Client: The target is a lysozyme inhibitor LprI-like N-terminal domain-containing protein from Pseudanabaena, possibly just one domain of it. I have an 83-residue minibinder against it.

Target sequence: MNFINNNKVLPTSLGFMLTCFLGAVLPLSAQERTNCARANSGVEQQRCARLAYEKADRELNSVWKDVISQLSGNEKERLIDRQLAWINERDATCDRETQDNRRGSGYRIFLNSCLRRVTIERTEFLREYLR

Starting binder: MSPKEKLADEIAEKFEEKAREIFPDVEDYNPIMKPEFIRAAFDIVYEQLEKSGDKEAIILGIEKQFAGNPTLYDILEKEVEKN

The predicted pose of the binder on its target:
């Protein structure tokens, strides 16, 4: 019964048994252990392409938050509509650019590379939107 | 917990369940704007609009799940407000 949620008295021992908490951190730690300058296996190259797109996506979201917070009314609504249109155009573009490689082992690398490129371009557009 | 907060929690759980179905690996579960998840998120929004019509609860559920993805949050919130 001492392992039930009487919790206030178990912090130190359960701190080590919260290896599950360290397990929850593993995905981030695994990403940080990947040295993408030296990636030379197909699995590492796919992971690195994904990580690069994720970084571009995070930057897009950061810039989007800054831009949209400075807008109101109809201009804000129009830019949100344009962002949805851009998402559809991104998907169509990257589907088209990668369609010949869908069966190939490099497909995910090519797809993430396309998504990264168009996301960086959109982020640059948004930065200039504020003048 | 208020009925509105309970509904918002249920909606956030629907987004989370769908994310786990589409991305069963934690490493794949990522706030990236992936097409399969975006479509599923819109489907959940439309379903909740039809069933309850409680826009405030739906927006709160979107906020609970997508505060870390402001692009998707803004797009989904606007779709709720429009309908």
């Amino acid at each position: 019964m001492n392992f039930i949620n009487n919790n206030k008295v178990l912090p130190t021992s359960l701190g080590f048994m919260l290896t599950c908490f360290l397990g929850a951190v593993l995905p981030l730690s695994a990403q940080e252990r990947t040295n993408c300058a030296r990636a030379n296996s197909g699995v590492e190259q796919q992971r690195c392409a994904r990580l690069a797109y994720e970084k571009a996506d995070r930057e897009l979201n950061s810039v989007w938050k800054d831009v949209i917070s400075q807008l109101s009314g109809n201009e804000k609504e129009r830019l949100i509509d344009r962002q949805l249109a851009w998402i559809n155009e991104r998907d169509a573009t990257c589907d088209r650019e990668t369609q010949d490689n869908r069966r190939g082992s490099g497909y995910r690398i090519f797809l993430n590379s396309c998504l990264r490129r168009v996301t960086i371009e959109r982020t640059e557009f948004l930065r200039e939107y504020l003048r | 917990m208020s009925p509105k907060e309970k509904l918002a929690d249920e909606i956030a759980e629907k987004f989370e369940e769908k994310a786990r179905e589409i991305f069963p690996d934690v490493e794949d579960y990522n706030p990236i704007m992936k097409p399969e998840f975006i479509r599923a998120a819109f489907d959940i929004v439309y379903e909740q609009l039809e069933k309850s019509g409680d826009k405030e609860a739906i927006i709160l559920g979107i906020e609970k799940q997508f505060a870390g993805n402001p692009t998707l949050y803004d797009i989904l919130e606007k779709e709720v407000e429009k309908n």

Where does the binder sit?

Consultant: On a mostly helical face, where the target's hydrophobic W64, I80, L84 and I87 lie among polar residues such as N61, D81 and R90. The binder meets it with helices 2 and 4 and nearby loops. All structures and outcomes here are computed, not measured.

Client: Each trial edits the best binder so far, which I'll call the reference. Would K64A make a stronger or weaker binder?

Consultant: Much weaker, by prediction. The binder's K64, in helix 3, has no steady hold on the target, yet with alanine no reliable complex emerges. The contacts don't explain it, and the start remains the reference.

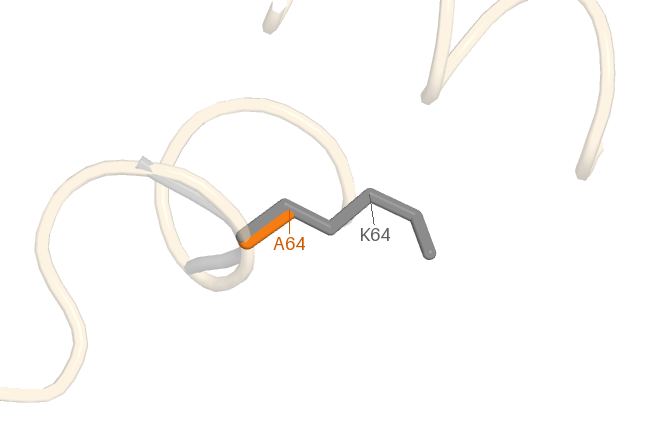
K64A overlaid on the earlier pose, with old side chain gray and new orange; target residues, blue in close-ups, are too distant to appear. Each close-up shows one of several predicted models, with close polar atoms joined by dashes; the discussion ignores those that don't recur across predictions.

Client: Rate I38V+D74E+K78N for binding.

Consultant: Most likely very harmful, with no dependable pose predicted. In the reference, binder I38 in helix 2 rests on target I87. In helix 4, binder D74 hydrogen-bonds to target W64, and binder K78 forms a salt bridge with target D81. Valine shortens the reach, glutamate moves the acid outward and asparagine removes the charge, so any could be responsible.

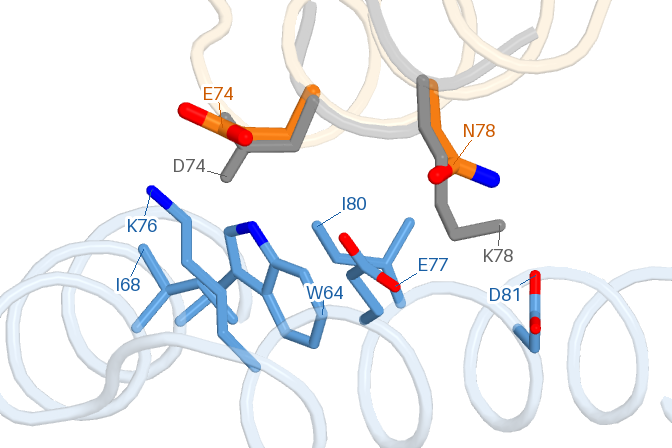
K78N and D74E overlaid on the earlier pose, near target W64, I80 and D81.

Client: What does M33P do to affinity?

Consultant: It sharply reduces predicted affinity, leaving the binder's placement uncertain. The binder's loop residue M33 lies against target I87, and its backbone hydrogen-bonds to target R90. Proline gives up the long, greasy side chain and restricts the backbone, which may be too much in this setting.

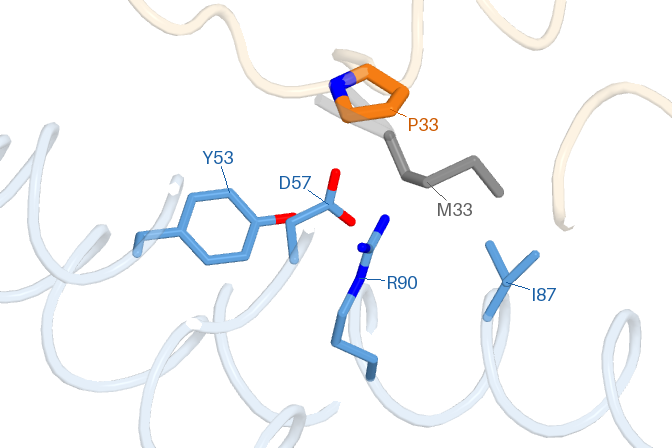
M33P overlaid on the earlier pose, near target I87 and R90.

Client: Is M33P+P70G+T71I neutral as far as binding goes?

Consultant: No, it's predicted to be highly beneficial and becomes the reference. At the start of helix 4, binder T71 hydrogen-bonded to target N61. Isoleucine instead nestles among target L60, N61, W64 and Q83, a largely nonpolar fit. The binder's loop residue P70 leaned on target N61 and K65, whereas glycine only grazes N61 and W64. Binder P33 keeps the backbone bond to target R90, and as the pose shifts, binder P35 gains target I87 and N88. Since M33P alone was damaging, its effect evidently depends on the accompanying edits.

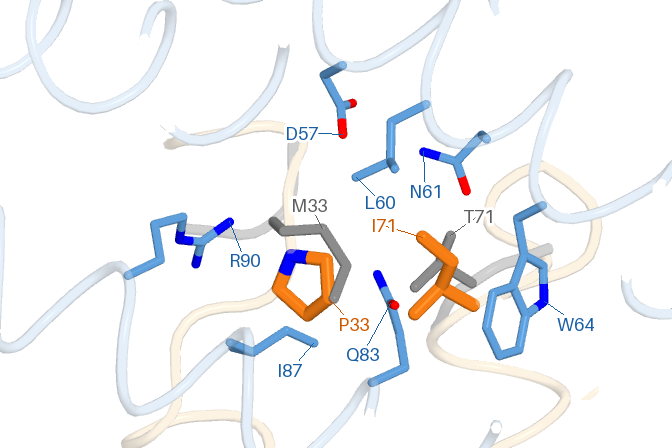
T71I and M33P, with target L60, N61, W64, Q83, I87 and R90.

Client: Does I71T tend to improve or spoil binding?

Consultant: It tends to spoil it in the predictions, so isoleucine stays. Threonine hydrogen-bonds to target N61 but stops packing against L60 and W64. Binder G70 gains a backbone bond to target W64, while binder I75 loses target I80. This isolates position 71, and suggests that covering the hydrophobic patch is worth more than the added hydrogen bonds.

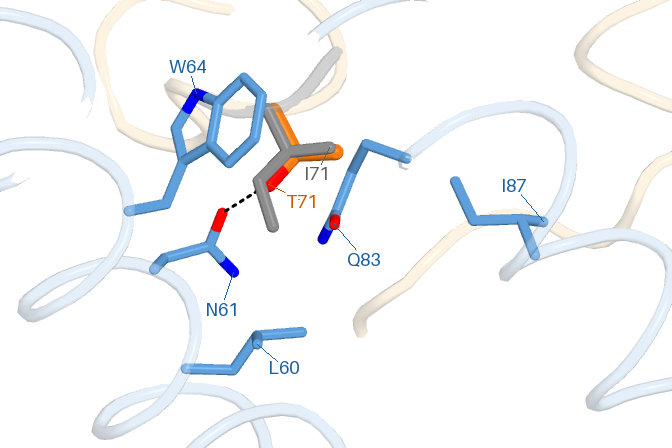
I71T, with target L60, N61, W64 and Q83.

Client: With Q65M, is the binder stronger or weaker?

Consultant: Neither; predicted binding is comparable, and the reference stands. The pose moves, but neither glutamine nor methionine at this helix 3 position engages the target consistently. Extra hydrophobicity seems to have nothing to work on.

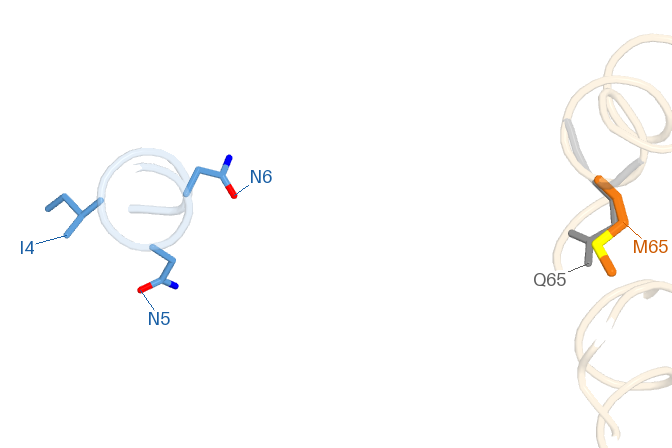
Q65M, near target I4, N5 and N6.

Client: How would you rate E27M+F37I+D74N?

Consultant: Very harmful, most likely, as no convincing complex is predicted. The binder's loop residue E27 now only brushes target R50 and R108, and binder F37 in helix 2 has no lasting contact. Binder D74 hydrogen-bonds to target W64 and lies against I80. Asparagine could weaken that bond, but the edits can't be separated.

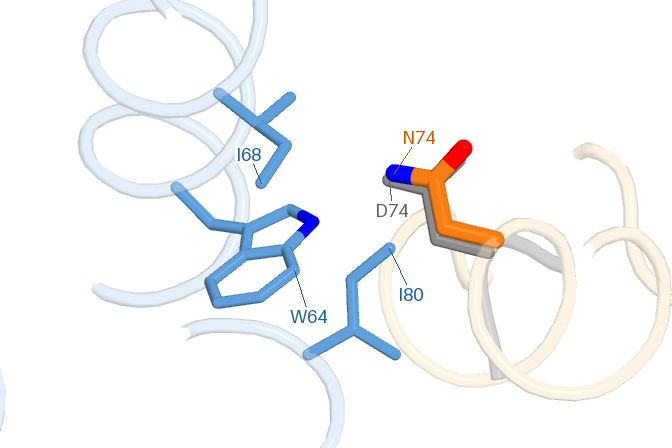
D74N overlaid on the earlier pose, near target W64, I68 and I80.

Client: What happens to affinity with Q65W?

Consultant: Predicted affinity falls steeply. Tryptophan reaches target F3, near the N-terminus, where glutamine had no stable partner, and the pose shifts. Methionine was tolerated, so the bulky, rigid ring may be the problem. A new contact isn't necessarily a gain.

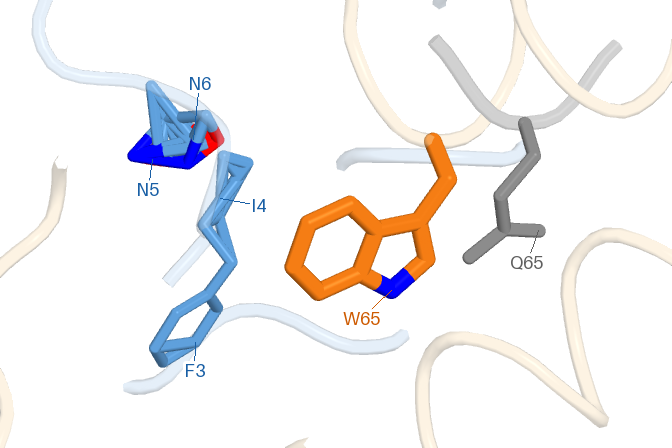
Q65W, with target F3, I4, N5 and N6.

Client: Is F66L a neutral change?

Consultant: No, it's predicted to be detrimental. In helix 3, binder F66 has no regular target contact in the reference, while leucine touches target F3. But binder P33 loses its bond to target R90, and binder P35 leaves target I87 and N88. The phenylalanine may help hold the binder in a shape that presents those residues.

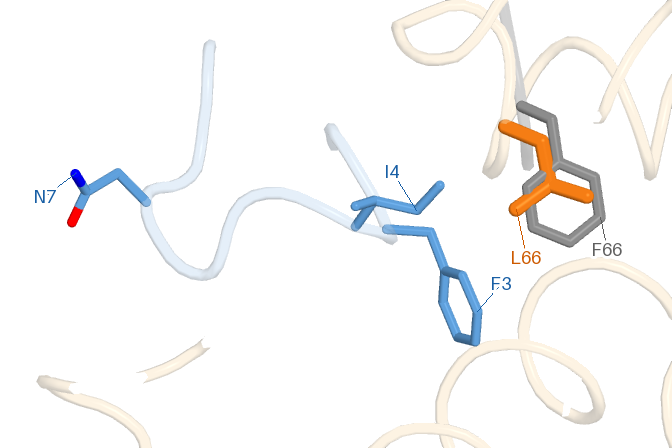
F66L, with target F3, I4 and N7.

Client: Does Y29H+F66W+K78V improve binding or spoil it?

Consultant: It's expected to spoil it badly, and no trustworthy pose remains. The binder's loop residue Y29 sat against target F3, and histidine offers a smaller, more polar ring. Tryptophan adds bulk at binder position 66. Valine cannot make binder K78's salt bridge to target D81, and is short for reaching E77 and I80. Each is a plausible cause.

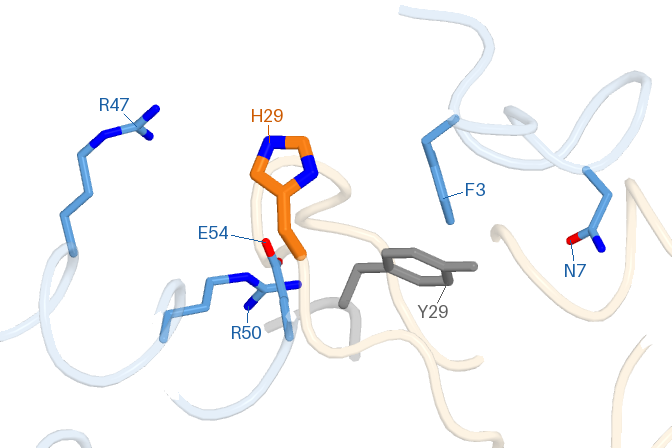
Y29H overlaid on the earlier pose, near target F3, R50 and E54.

Client: Would G68H give a stronger or weaker binder?

Consultant: Neither; the prediction is about level, so glycine stays. This binder loop position makes no persistent target contact with either residue. The pose shifts, but there appears to be room for a side chain.

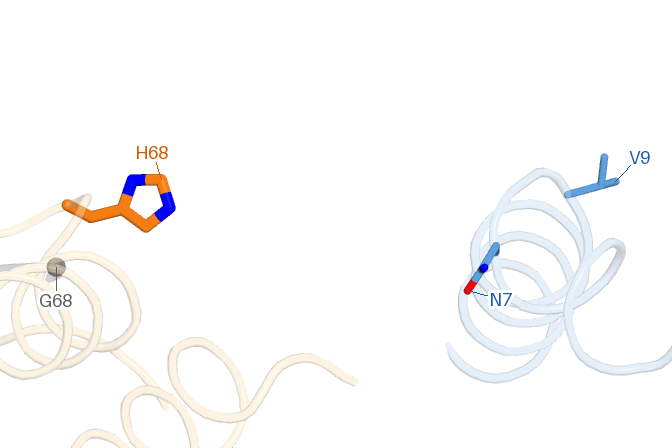
G68H, near target N7 and V9.

Client: Rate V26Q+I32Y+G70W for me.

Consultant: Most likely very harmful, with the binder predicted to dock differently. All are binder loop positions. Residue 26 stays clear of the target. Binder I32 was seated against target Y53, D57 and R90, and tyrosine keeps none of that. Tryptophan at 70 merely skims target W64, much as glycine did. The large rings may not fit the old pose, though no edit is isolated.

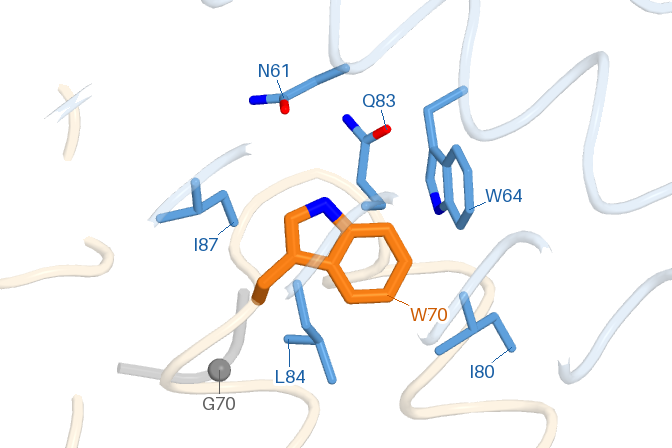
G70W, with target N61, W64, I80 and Q83.

Client: What does F42L do to affinity?

Consultant: It reduces predicted affinity. Binder F42 in helix 2 lies against target L84, and leucine loses that contact, probably because it is too short. The pose shifts, and binder N30 also comes off target Y53.

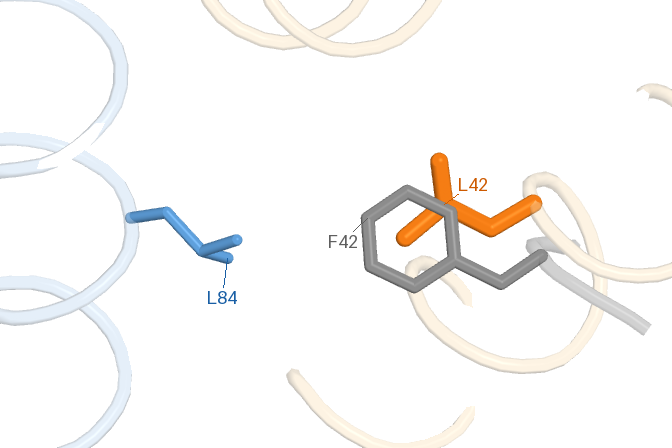
F42L, with target L84.

Client: Is R20F+E27K+K34F neutral?

Consultant: No, it's strongly detrimental in the predictions. Binder position 20, in helix 1, is off the interface either way. Lysine at binder 27 loses the faint contact with target R50 and R108, perhaps through charge repulsion. The binder's loop residue K34 grazed target R90 and D91, and phenylalanine grazes only D91. Binder N30 loses target Y53 too. The blame can't be assigned to one edit.

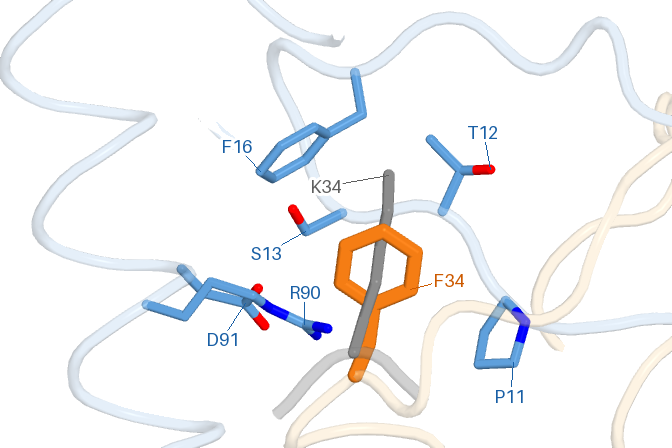
K34F, with target F16, R90 and D91.

Client: Does K64R+Q65L+G70K tend to help or spoil binding?

Consultant: It's predicted to spoil it severely, with no credible docking. Binder K64 and Q65 had no steady partners, and binder G70 only light contact with target N61 and W64. Lysine might crowd that spot or deny the loop a glycine's flexibility, but the contacts don't settle it.

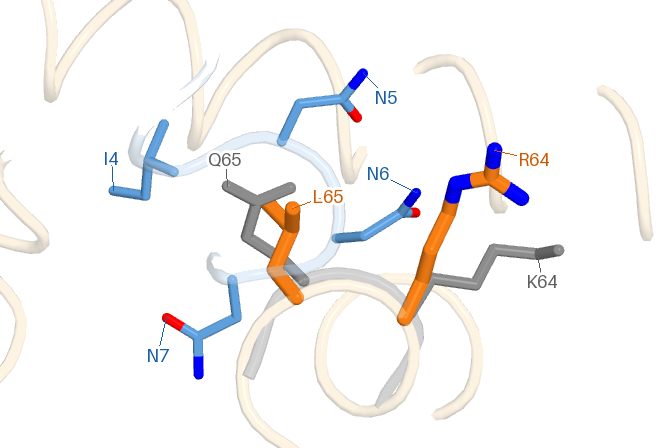
K64R and Q65L overlaid on the earlier pose, near target I4, N5, N6 and N7.

Client: Stronger or weaker with K34S?

Consultant: Stronger, by prediction, and it becomes the reference. Serine, like lysine, only just touches target R90 and D91, so the contacts show no clear cause, though the pose shifts. A small, uncharged residue may sit more easily beside that arginine, or help start the binder's helix 2.

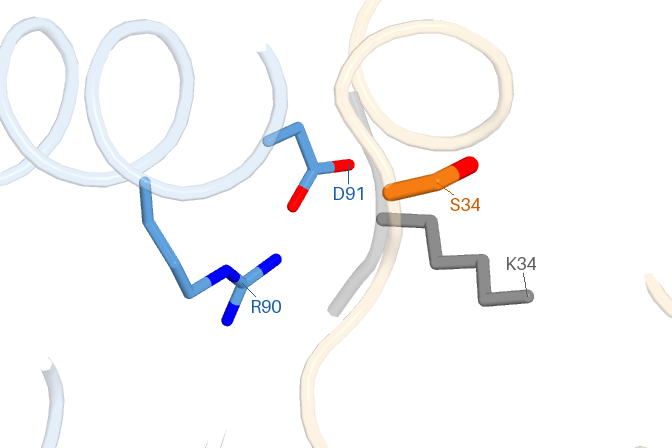
K34S, with target R90 and D91.

Client: How do you rate F15I+P33E+I71S?

Consultant: Very harmful, most likely; the prediction finds no secure pose. Binder F15, in helix 1, has no steady target contact but may support the fold. Glutamate changes the binder loop whose backbone bonds to target R90. Serine is too small and polar to replace binder I71 against target L60 and W64. That fits the I71T result without proving serine responsible.

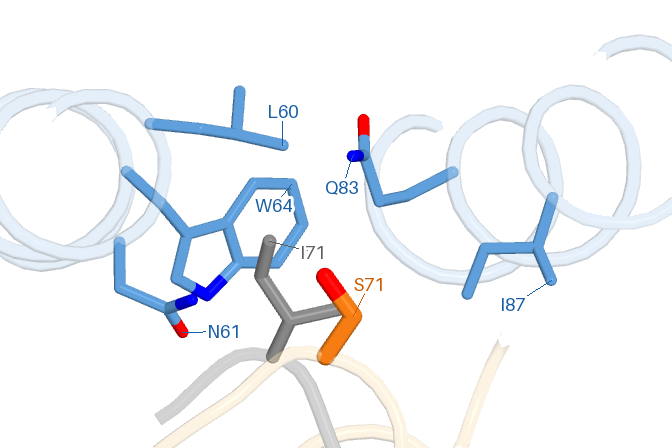
I71S overlaid on the earlier pose, near target L60, N61, W64 and Q83.

Client: And what does A67G do to affinity?

Consultant: It raises predicted affinity and is carried forward as the reference. Neither residue at this binder loop position holds the target, so the effect looks indirect. In the shifted pose, binder N69 hydrogen-bonds to and rests on target K65, and binder I32 gains target E54, while binder G70 gives up a backbone bond to target N61. Glycine may let the loop settle more favorably.

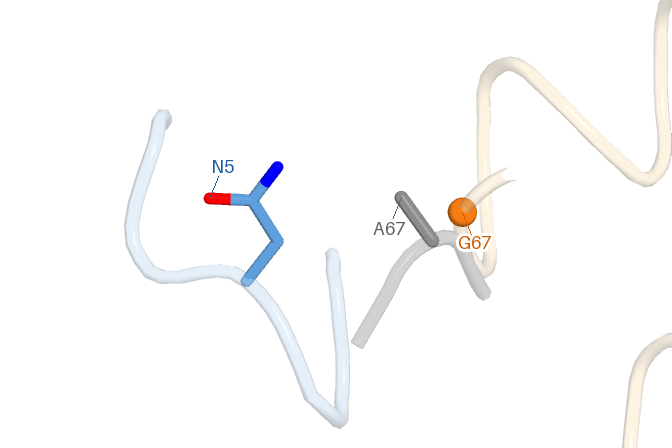
A67G, near target N5.

Client: Is Q65Y+G70S+I71T neutral for binding?

Consultant: No, it's predicted to be detrimental. Tyrosine loses binder Q65's slight contact with target M1, N2 and F3. Serine at 70 skims target N61, W64 and K65, as glycine did. Threonine at 71 adds a hydrogen bond to target N61 but loses L60, consistent with I71T alone. Elsewhere, binder P33 gains target Y53 and D57, while binder I32 loses both, along with E54.

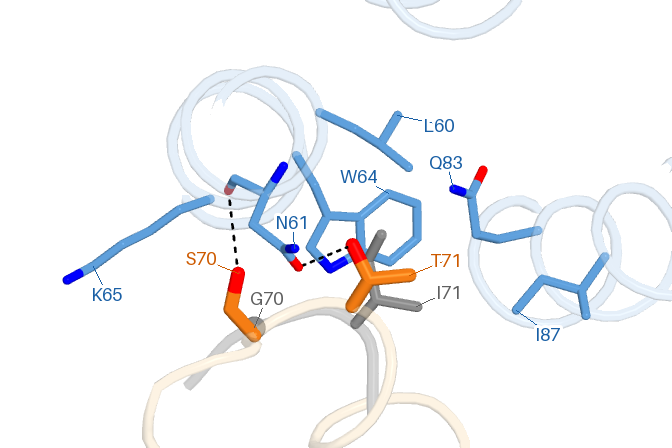
I71T and G70S, with target L60, N61, W64 and K65.

Client: Which design comes out best overall?

Consultant: The one carrying M33P+K34S+A67G+P70G+T71I. It's predicted to bind far better than the start, with a confidently modelled interface.

Final binder: MSPKEKLADEIAEKFEEKAREIFPDVEDYNPIPSPEFIRAAFDIVYEQLEKSGDKEAIILGIEKQFGGNGILYDILEKEVEKN

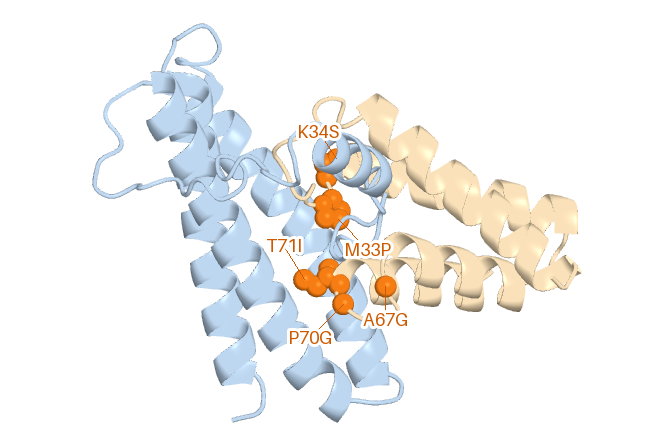
The final complex, target pale blue and binder pale orange, with side chains changed from the start as orange spheres.

Client: So what does this target want from a binder?

Consultant: The predictions favor hydrophobic cover of its helical face. The best-supported choices are isoleucine at binder 71, against target L60, N61, W64 and Q83, and phenylalanine at binder 42, reaching target L84. Binder P35, I38 and I75 extend that cover around target L84 and I87. Binder I32 lies on target Y53, E54 and D57, and binder A19, P31 and F66 meet target F3.

Polar links complete the modelled interface: binder D74 to target W64, binder K78 to target D81, binder N69 to target K65, and the backbone of binder P33 to target R90. Binder I32, I38, D74 and K78 were only changed in groups, so their individual importance is less certain.

In the binder's loops, the predictions favor serine at 34 and glycine at 67, with proline at 33 favored only alongside G70 and I71. They argue against threonine at 71, leucine at 42 or 66, tryptophan at 65 and alanine at 64, and against assuming that a residue off the interface is free to change.